The starting design is an antibody Fv modelled against a ribosomal subunit interface protein from Flavobacteriaceae.

Target sequence: MQIIFEYHDVTASDRLENIAKEKLDHLHKKFNFIHRADVFFKVQNRSDDMEQICDIRISMPGPRLFASTHAENFESAIAETVRDLDNQLQKTKEKMSVR

Starting design: VH: QVQLVQSGAEVKKPGASVKVSCKAFGYTFTDYSIHWVRQAPGQGLEWVGWINPDTGHTRYAQKFQGRVTMTRDTSISTAYMELSRLRSDDTAVYYCARFNGFDGPGYDSWGQGTMVTVSS VL: DIQMTQSPSSVSASVGDRVTIACQASQYIGRRLNWYQQRPGKAPQLLIYAITNLASGVPSRFSGSGSGTDFTLTINSLQPEDFATYYCQQKNLKQVTFGGGTKLEIK

Predicted structure:
Amino acid sequence: MQIIFEYHDVTASDRLENIAKEKLDHLHKKFNFIHRADVFFKVQNRSDDMEQICDIRISMPGPRLFASTHAENFESAIAETVRDLDNQLQKTKEKMSVR
Amino acid sequence: QVQLVQSGAEVKKPGASVKVSCKAFGYTFTDYSIHWVRQAPGQGLEWVGWINPDTGHTRYAQKFQGRVTMTRDTSISTAYMELSRLRSDDTAVYYCARFNGFDGPGYDSWGQGTMVTVSS
Amino acid sequence: DIQMTQSPSSVSASVGDRVTIACQASQYIGRRLNWYQQRPGKAPQLLIYAITNLASGVPSRFSGSGSGTDFTLTINSLQPEDFATYYCQQKNLKQVTFGGGTKLEIK
């Protein structure tokens, strides 16, 4: 599976990329029909806090899937976003089986 | 092995401040948020706030806004919670806890707790 | 703000019994629901995360269920070490809220 990283006002990090790759590789083993993930690391500064954001877009035959998580750190954001995509991919796989 | 070790019990008078420490062992301190949770005697758990040790950013429960400050020293893997203008209803055990969003979203390691007693 | 209402506040049961504990969120929280166990004089410990997933080392007699706003912790075949206080908990970016707790006592 191809994995592309983008950073929006965030310093690039091999550590964050390795965390995301591990989780996405596990996801790919469950859903071998996905062929690309675009991973976006962003920050959003509000008046009383700063949010760390992980967005992931999954490319596959048929629909593209998307999930976004805002968290106190990127590690939590990555993990929750991948769990959201796991749920979405499970639903997509069930629809493929019906057809 | 992941461990959080807190500073010892404190007895304070109303109006004073207290600073509780939480030293982290067995993991990369800056990778996980530290949350503070308190428990008054015979009562339930109450969230105080969190700190991102990597950035120093914090979020406090509205109830504590203006009275609590959370800091950290990354060189000694230690988080701090300071509570000012203490009242008798601040008497509680104060826990630090690591939030692990990576392996399952939850508080997977807790300090032993620090009893803070506020009495005149 | 999200409020977590936990019931009952206490329950008496015997070793070997099956116990259920309810937790209700004041609004939709998705799957962001955890359960913690606290033995007397000890720090809480993570029991279940994301409604149904057992934390590492948690015996299979514990299970979680529910969705959206209504959640249940079930303990099958109670053991002596299960007599403790149980808390549900939600977390979003803005706040962390615990339920009021359910004290499980030996009958």

Binder residues carry HC for the heavy chain or LC for the light chain, and unlabelled residues are the target's. Numbering runs sequentially along each chain. All structures and binding changes here are computed predictions, not laboratory observations.

The Fv sits over a target loop bearing Glu72. HC Ser33 and HC His35 hydrogen-bond to this glutamate, HC Trp50 lies against it, and LC Lys91 pairs with its charge, while HC Asn52 bonds to its backbone and to Gln52. In another target loop, Met50 meets HC His57, and Asp49 forms a salt bridge with HC Arg59. LC Leu93 covers the strand residues Glu51, His70 and Ala71. On the helices, HC Asp31 pairs with Arg15, HC Phe102 contacts Ile19 and Lys23, and HC Pro105 rests on Arg83. This design is the current lead until a mutant outscores it.

The first mutant combines HC R59K and LC R31I. HC Arg59 makes the salt bridge to Asp49, while LC Arg31 only grazes Asn87. The mutant scores far below the current lead and cannot be placed reliably on the target. Lysine keeps the charge but may lack the reach and hydrogen-bonding geometry of arginine, although the LC mutation could also be responsible.

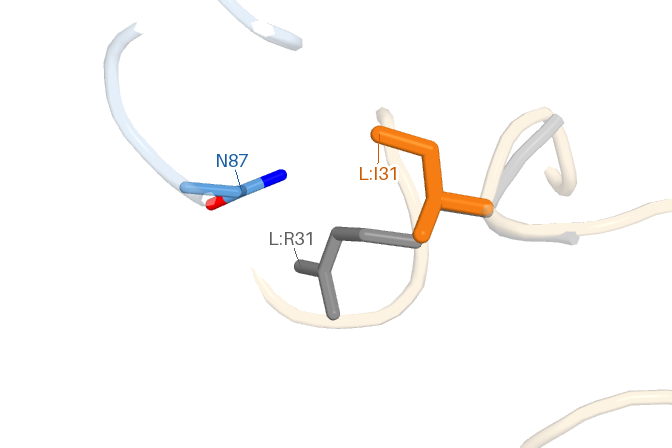
LC R31I near Asn87, overlaid on the lead's pose, with the old side chain gray, the new one orange and target residues blue. Each close-up shows one of several predicted models, with close polar atoms joined by dashes; only those that persist from model to model count as bonds in the text.

Next come HC T30I and HC D31N. HC Thr30 has no consistent contact, and HC Asp31 pairs with Arg15 but lies near the like-charged Glu75. Predicted binding is improved, and this becomes the current lead. HC Asn31 hydrogen-bonds to Arg15, HC Ile30 brushes Arg15 and Glu75, and HC Asp54 gains a salt bridge to Arg15. A neutral amide plausibly relieves the repulsion while still engaging the arginine, though neither mutation is tested alone.

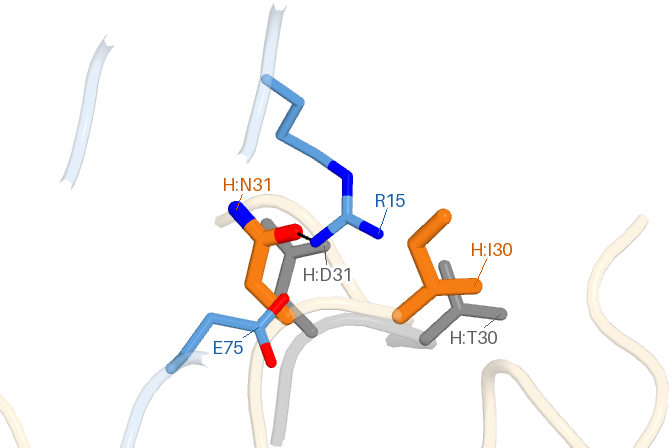
HC T30I and HC D31N beside Arg15 and Glu75.

HC N52V replaces the asparagine that bonds to Gln52 and the Glu72 backbone. Predicted binding is sharply reduced, and no dependable pose emerges. Valine is similar in size, but its branched side chain cannot form hydrogen bonds, which suggests that these polar links help seat the antibody.

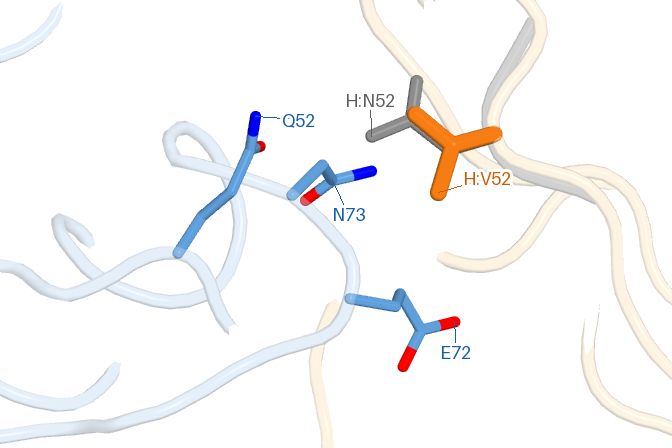
HC N52V on the lead's pose, with Gln52, Glu72 and Asn73.

HC H57R and HC F102Y alter the histidine lying on Met50 and the phenylalanine that touches Ile19 and Glu75 and bonds through its backbone to Lys23. The pair scores far below the current lead. With no trustworthy complex to inspect, the cause is open: a long cation may suit Met50 poorly, or the added hydroxyl may crowd the helices.

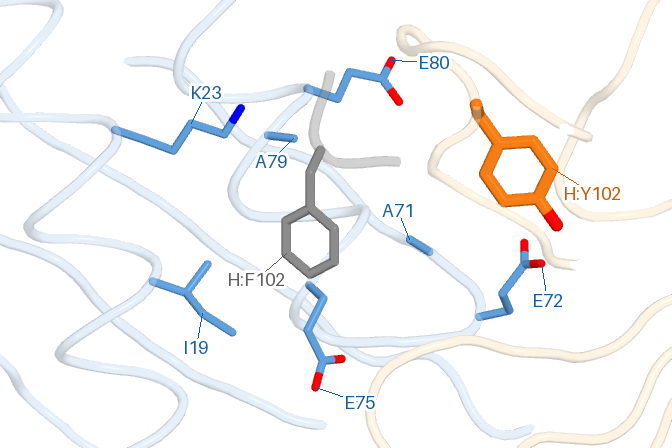
HC F102Y on the lead's pose, with nearby residues including Ile19, Lys23 and Glu75.

HC G101Q adds a side chain to a CDR-H3 glycine whose backbone hydrogen-bonds to Arg83. The result is a large reduction in predicted binding, with the antibody's position left uncertain. Glycine allows backbone shapes and close approaches that other residues resist, and this loop may rely on that freedom.

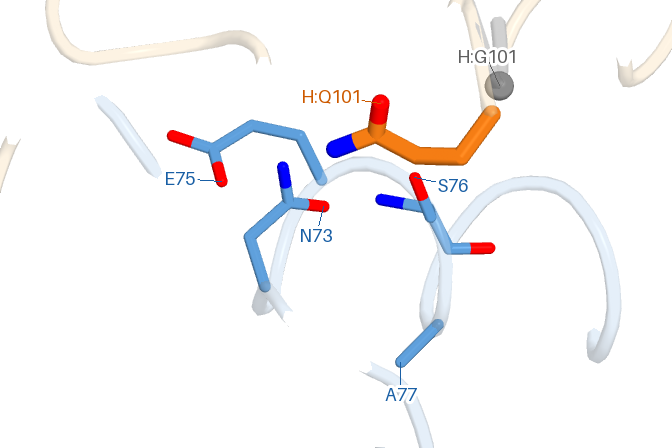
HC G101Q on the lead's pose, near Asn73, Glu75, Ser76 and Ala77.

HC H57R now appears with LC L93A. The histidine contacts Met50, and the leucine lies across Glu51, Ala71 and Glu72. This mutant scores far lower and has no convincing binding mode. Alanine would cover less of the strands, but HC H57R is now common to two poor mutants and is equally suspect.

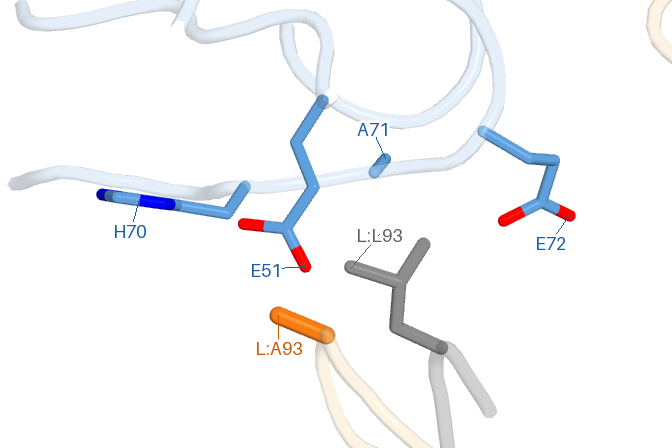
LC L93A facing Glu51, His70, Ala71 and Glu72.

HC W50H and LC L93Y change the tryptophan against Glu72 and the leucine spanning Glu51, Ala71 and Glu72. Predicted binding is greatly reduced, and the model finds no clear placement. Shrinking one neighbor of Glu72 while enlarging another may distort the pocket that receives it.

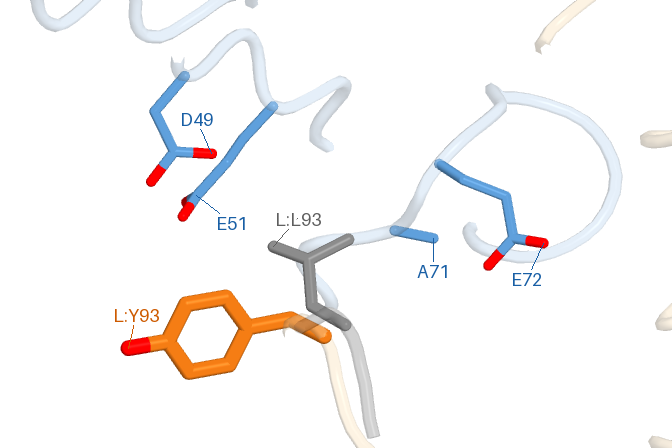
LC L93Y on the lead's pose, with Asp49, Glu51, Ala71 and Glu72.

In CDR-H1, HC N31Y and HC S33Y replace residues that hydrogen-bond to Arg15 and Glu72, respectively. The mutant falls far below the current lead, without a reliable structure. Serine fits closely against Glu72, so a tyrosine there probably lacks room, though the effect of HC Tyr31 cannot be separated out.

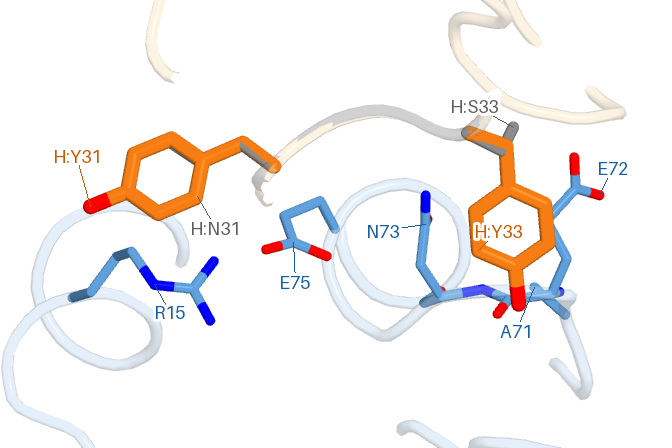
HC N31Y and HC S33Y on the lead's pose, with residues including Arg15, Glu72 and Glu75.

HC N31H changes only the asparagine bonded to Arg15. It scores above the current lead and is carried forward. HC His31 keeps the hydrogen bond and also lies against Arg15, while the HC Asp54 salt bridge to that arginine disappears. The imidazole ring offers both polar atoms and a flat face, a combination that seems to outweigh the lost ion pair.

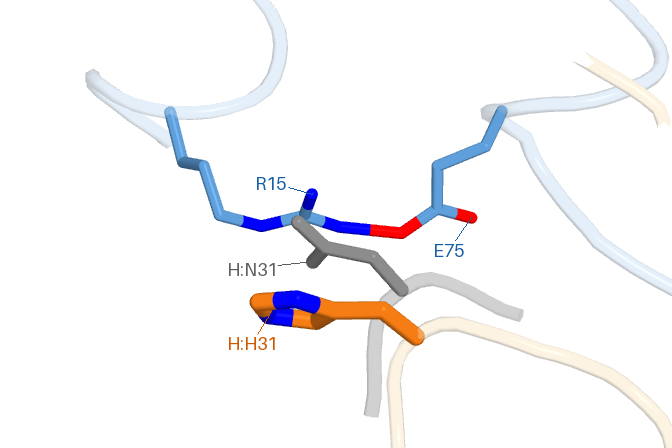
HC N31H beside Arg15 and Glu75.

The next mutant carries LC R32W and LC L93G. In the current lead, LC Arg32 forms a salt bridge with Glu80, and LC Leu93 covers Glu51, His70, Ala71 and Glu72. Predicted binding drops steeply, and the complex is poorly defined. Tryptophan cannot replace the charge and glycine offers no side chain for packing, so either loss could explain it.

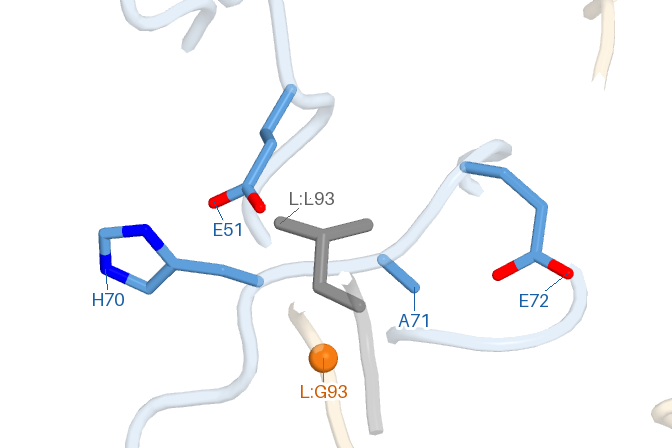
LC L93G opposite Glu51, His70, Ala71 and Glu72.

LC K91Y exchanges the lysine paired with Glu72 for an aromatic residue. On its own, this mutation scores far below the current lead. No credible pose is found, but the likely lesson is that a carboxylate enclosed by the antibody needs a positive partner to offset the loss of surrounding water.

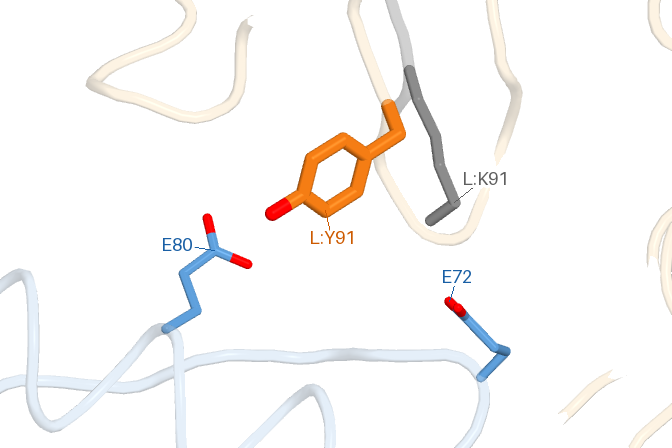
LC K91Y with Glu72 and Glu80.

HC R59P and HC P105L act on the arginine paired with Asp49 and the proline resting on Arg83. Predicted binding is much reduced, and the Fv has no settled position. Beyond removing a salt bridge, adding one proline and taking away another may disturb the backbone of both CDRs.

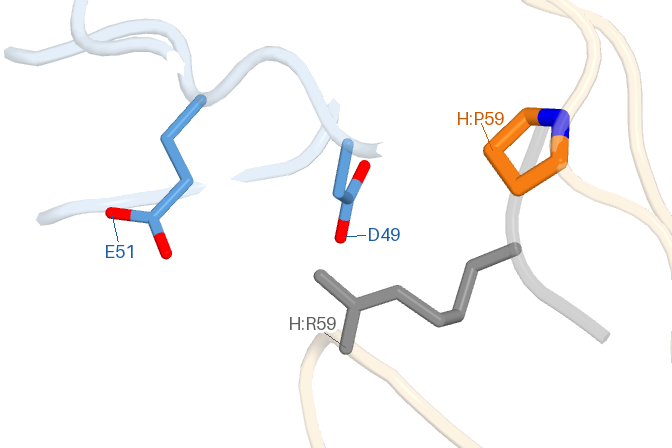
HC R59P near Asp49 and Glu51.

HC H57N and HC R59N put asparagines in place of the residues contacting Met50 and Asp49. Together they score far below the current lead and yield no dependable model. These short, neutral side chains probably give the acidic target loop too little surface and no complementary charge.

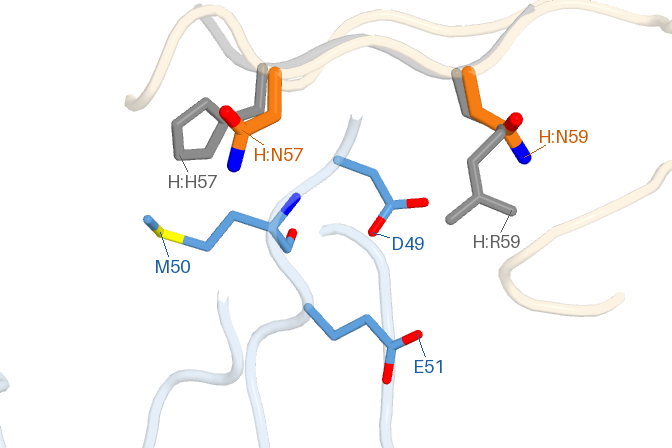
HC H57N and HC R59N on the lead's pose, with Asp49, Met50 and Glu51.

HC T55Q changes a threonine that just reaches Gln52, and its companion LC K91N changes the lysine paired with Glu72. A large loss of predicted binding follows, with the arrangement unresolved. Asparagine is small where tyrosine was bulky, so the missing charge is a likely common cause, although HC Gln55 may contribute.

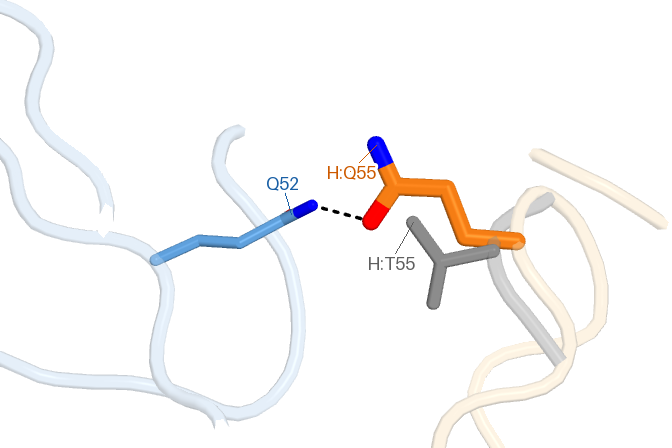
HC T55Q beside Gln52.

HC R59H is paired with LC K94Y. The arginine bridges to Asp49, whereas the lysine has no lasting target contact. The mutant scores below the current lead. HC His59 hydrogen-bonds to Asp49, and LC Tyr94 bonds to Arg46 and Glu51 while lying against the latter. These additions apparently fail to repay the lost salt bridge, a reminder that new contacts need not make a better interface.

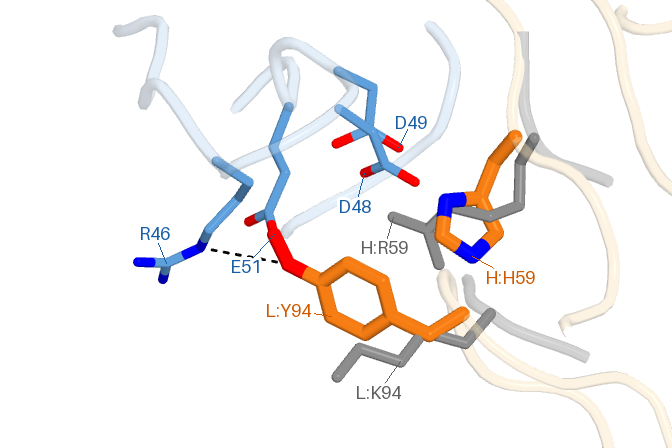
HC R59H and LC K94Y with Arg46, Asp48, Asp49 and Glu51.

HC D103Y and LC K91H replace an aspartate in glancing contact with Lys23 and the lysine that pairs with Glu72. Predicted binding is strongly reduced, and no placement is convincing. Histidine is shorter than lysine and mostly uncharged at neutral pH, which again fits a need for a cation here, though the HC mutation clouds the comparison.

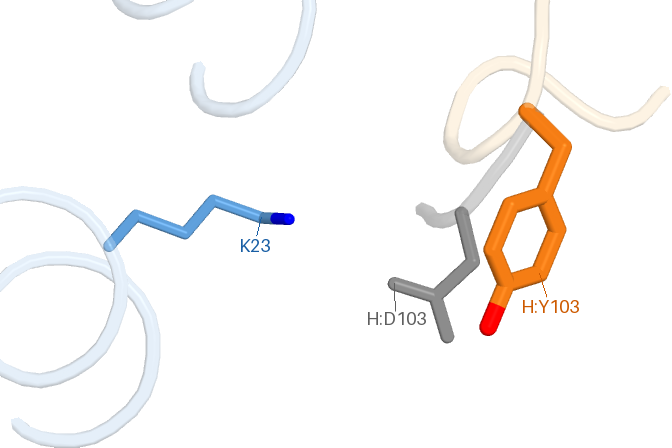
HC D103Y beside Lys23.

Another mutant joins HC F102H with LC L93I. In the current lead, the phenylalanine rests on Glu75, and the leucine on Glu51, His70, Ala71 and Glu72. This one scores higher and becomes the current lead. HC His102 lies against Ile19 and bonds through its backbone to Lys23, as the phenylalanine did at the start, while LC Ile93 keeps the strand contacts but not Glu72. A smaller, polar ring may seat CDR-H3 better, or isoleucine may fit the strands more snugly, so the gain belongs to the pair.

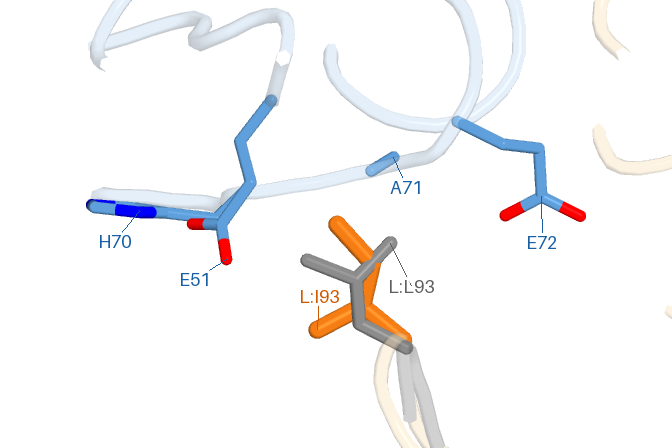
LC L93I against Glu51, His70, Ala71 and Glu72.

HC H31Q and HC G101Y change the histidine that bonds to and lies on Arg15, and the glycine that now skims Glu75, Ser76, Ala79 and Arg83. Predicted binding is reduced, so the current lead stands. HC Gln31 touches Arg15 without the hydrogen bond, HC Tyr101 settles against Glu75, Ser76 and Ala79, and HC His102 loses its backbone bond to Lys23. A large residue can thus be accommodated in place of the glycine, but perhaps only by shifting the loop, and either lost bond may matter.

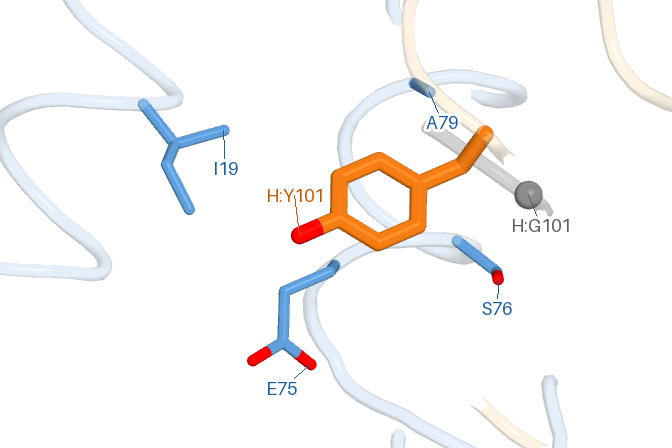
HC G101Y with Ile19, Glu75, Ser76 and Ala79.

The best design overall carries HC T30I, HC D31H (by way of asparagine), HC F102H and LC L93I. It scores far above the starting design, and its interface is predicted with moderate confidence.

Final design: VH: QVQLVQSGAEVKKPGASVKVSCKAFGYTFIHYSIHWVRQAPGQGLEWVGWINPDTGHTRYAQKFQGRVTMTRDTSISTAYMELSRLRSDDTAVYYCARFNGHDGPGYDSWGQGTMVTVSS VL: DIQMTQSPSSVSASVGDRVTIACQASQYIGRRLNWYQQRPGKAPQLLIYAITNLASGVPSRFSGSGSGTDFTLTINSLQPEDFATYYCQQKNIKQVTFGGGTKLEIK

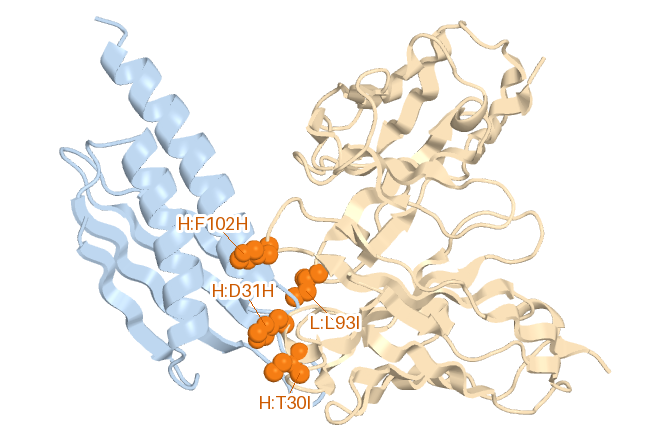
The final complex, with the target pale blue, the binder pale orange and side chains that differ from the start as orange spheres.

Against this target, the predictions favor a binder that surrounds Glu72 with hydrogen bonds and a positive charge. Single mutations support LC Lys91 and HC Asn52 most directly, with small, polar HC Ser33, HC His35 and the broad ring of HC Trp50 completing the site. Other acidic patches also appear to prefer cations: in the best design, HC Arg59 pairs with Asp49 and Glu51, and LC Arg32 with Glu80, although both were only changed alongside other residues.

Near Arg15 and Glu75, HC position 31 favors a side chain that can pack and hydrogen-bond without a negative charge, with histidine the best tried. Paired mutations point to histidine at HC position 102 and a medium-sized aliphatic residue at LC position 93, and give no reason to replace HC His57 on Met50 or HC Pro105 on Arg83. The predictions argue against neutralizing the salt-bridging cations, resizing the residues around Glu72, replacing HC Gly101, or trading established polar links for extra aromatic contact.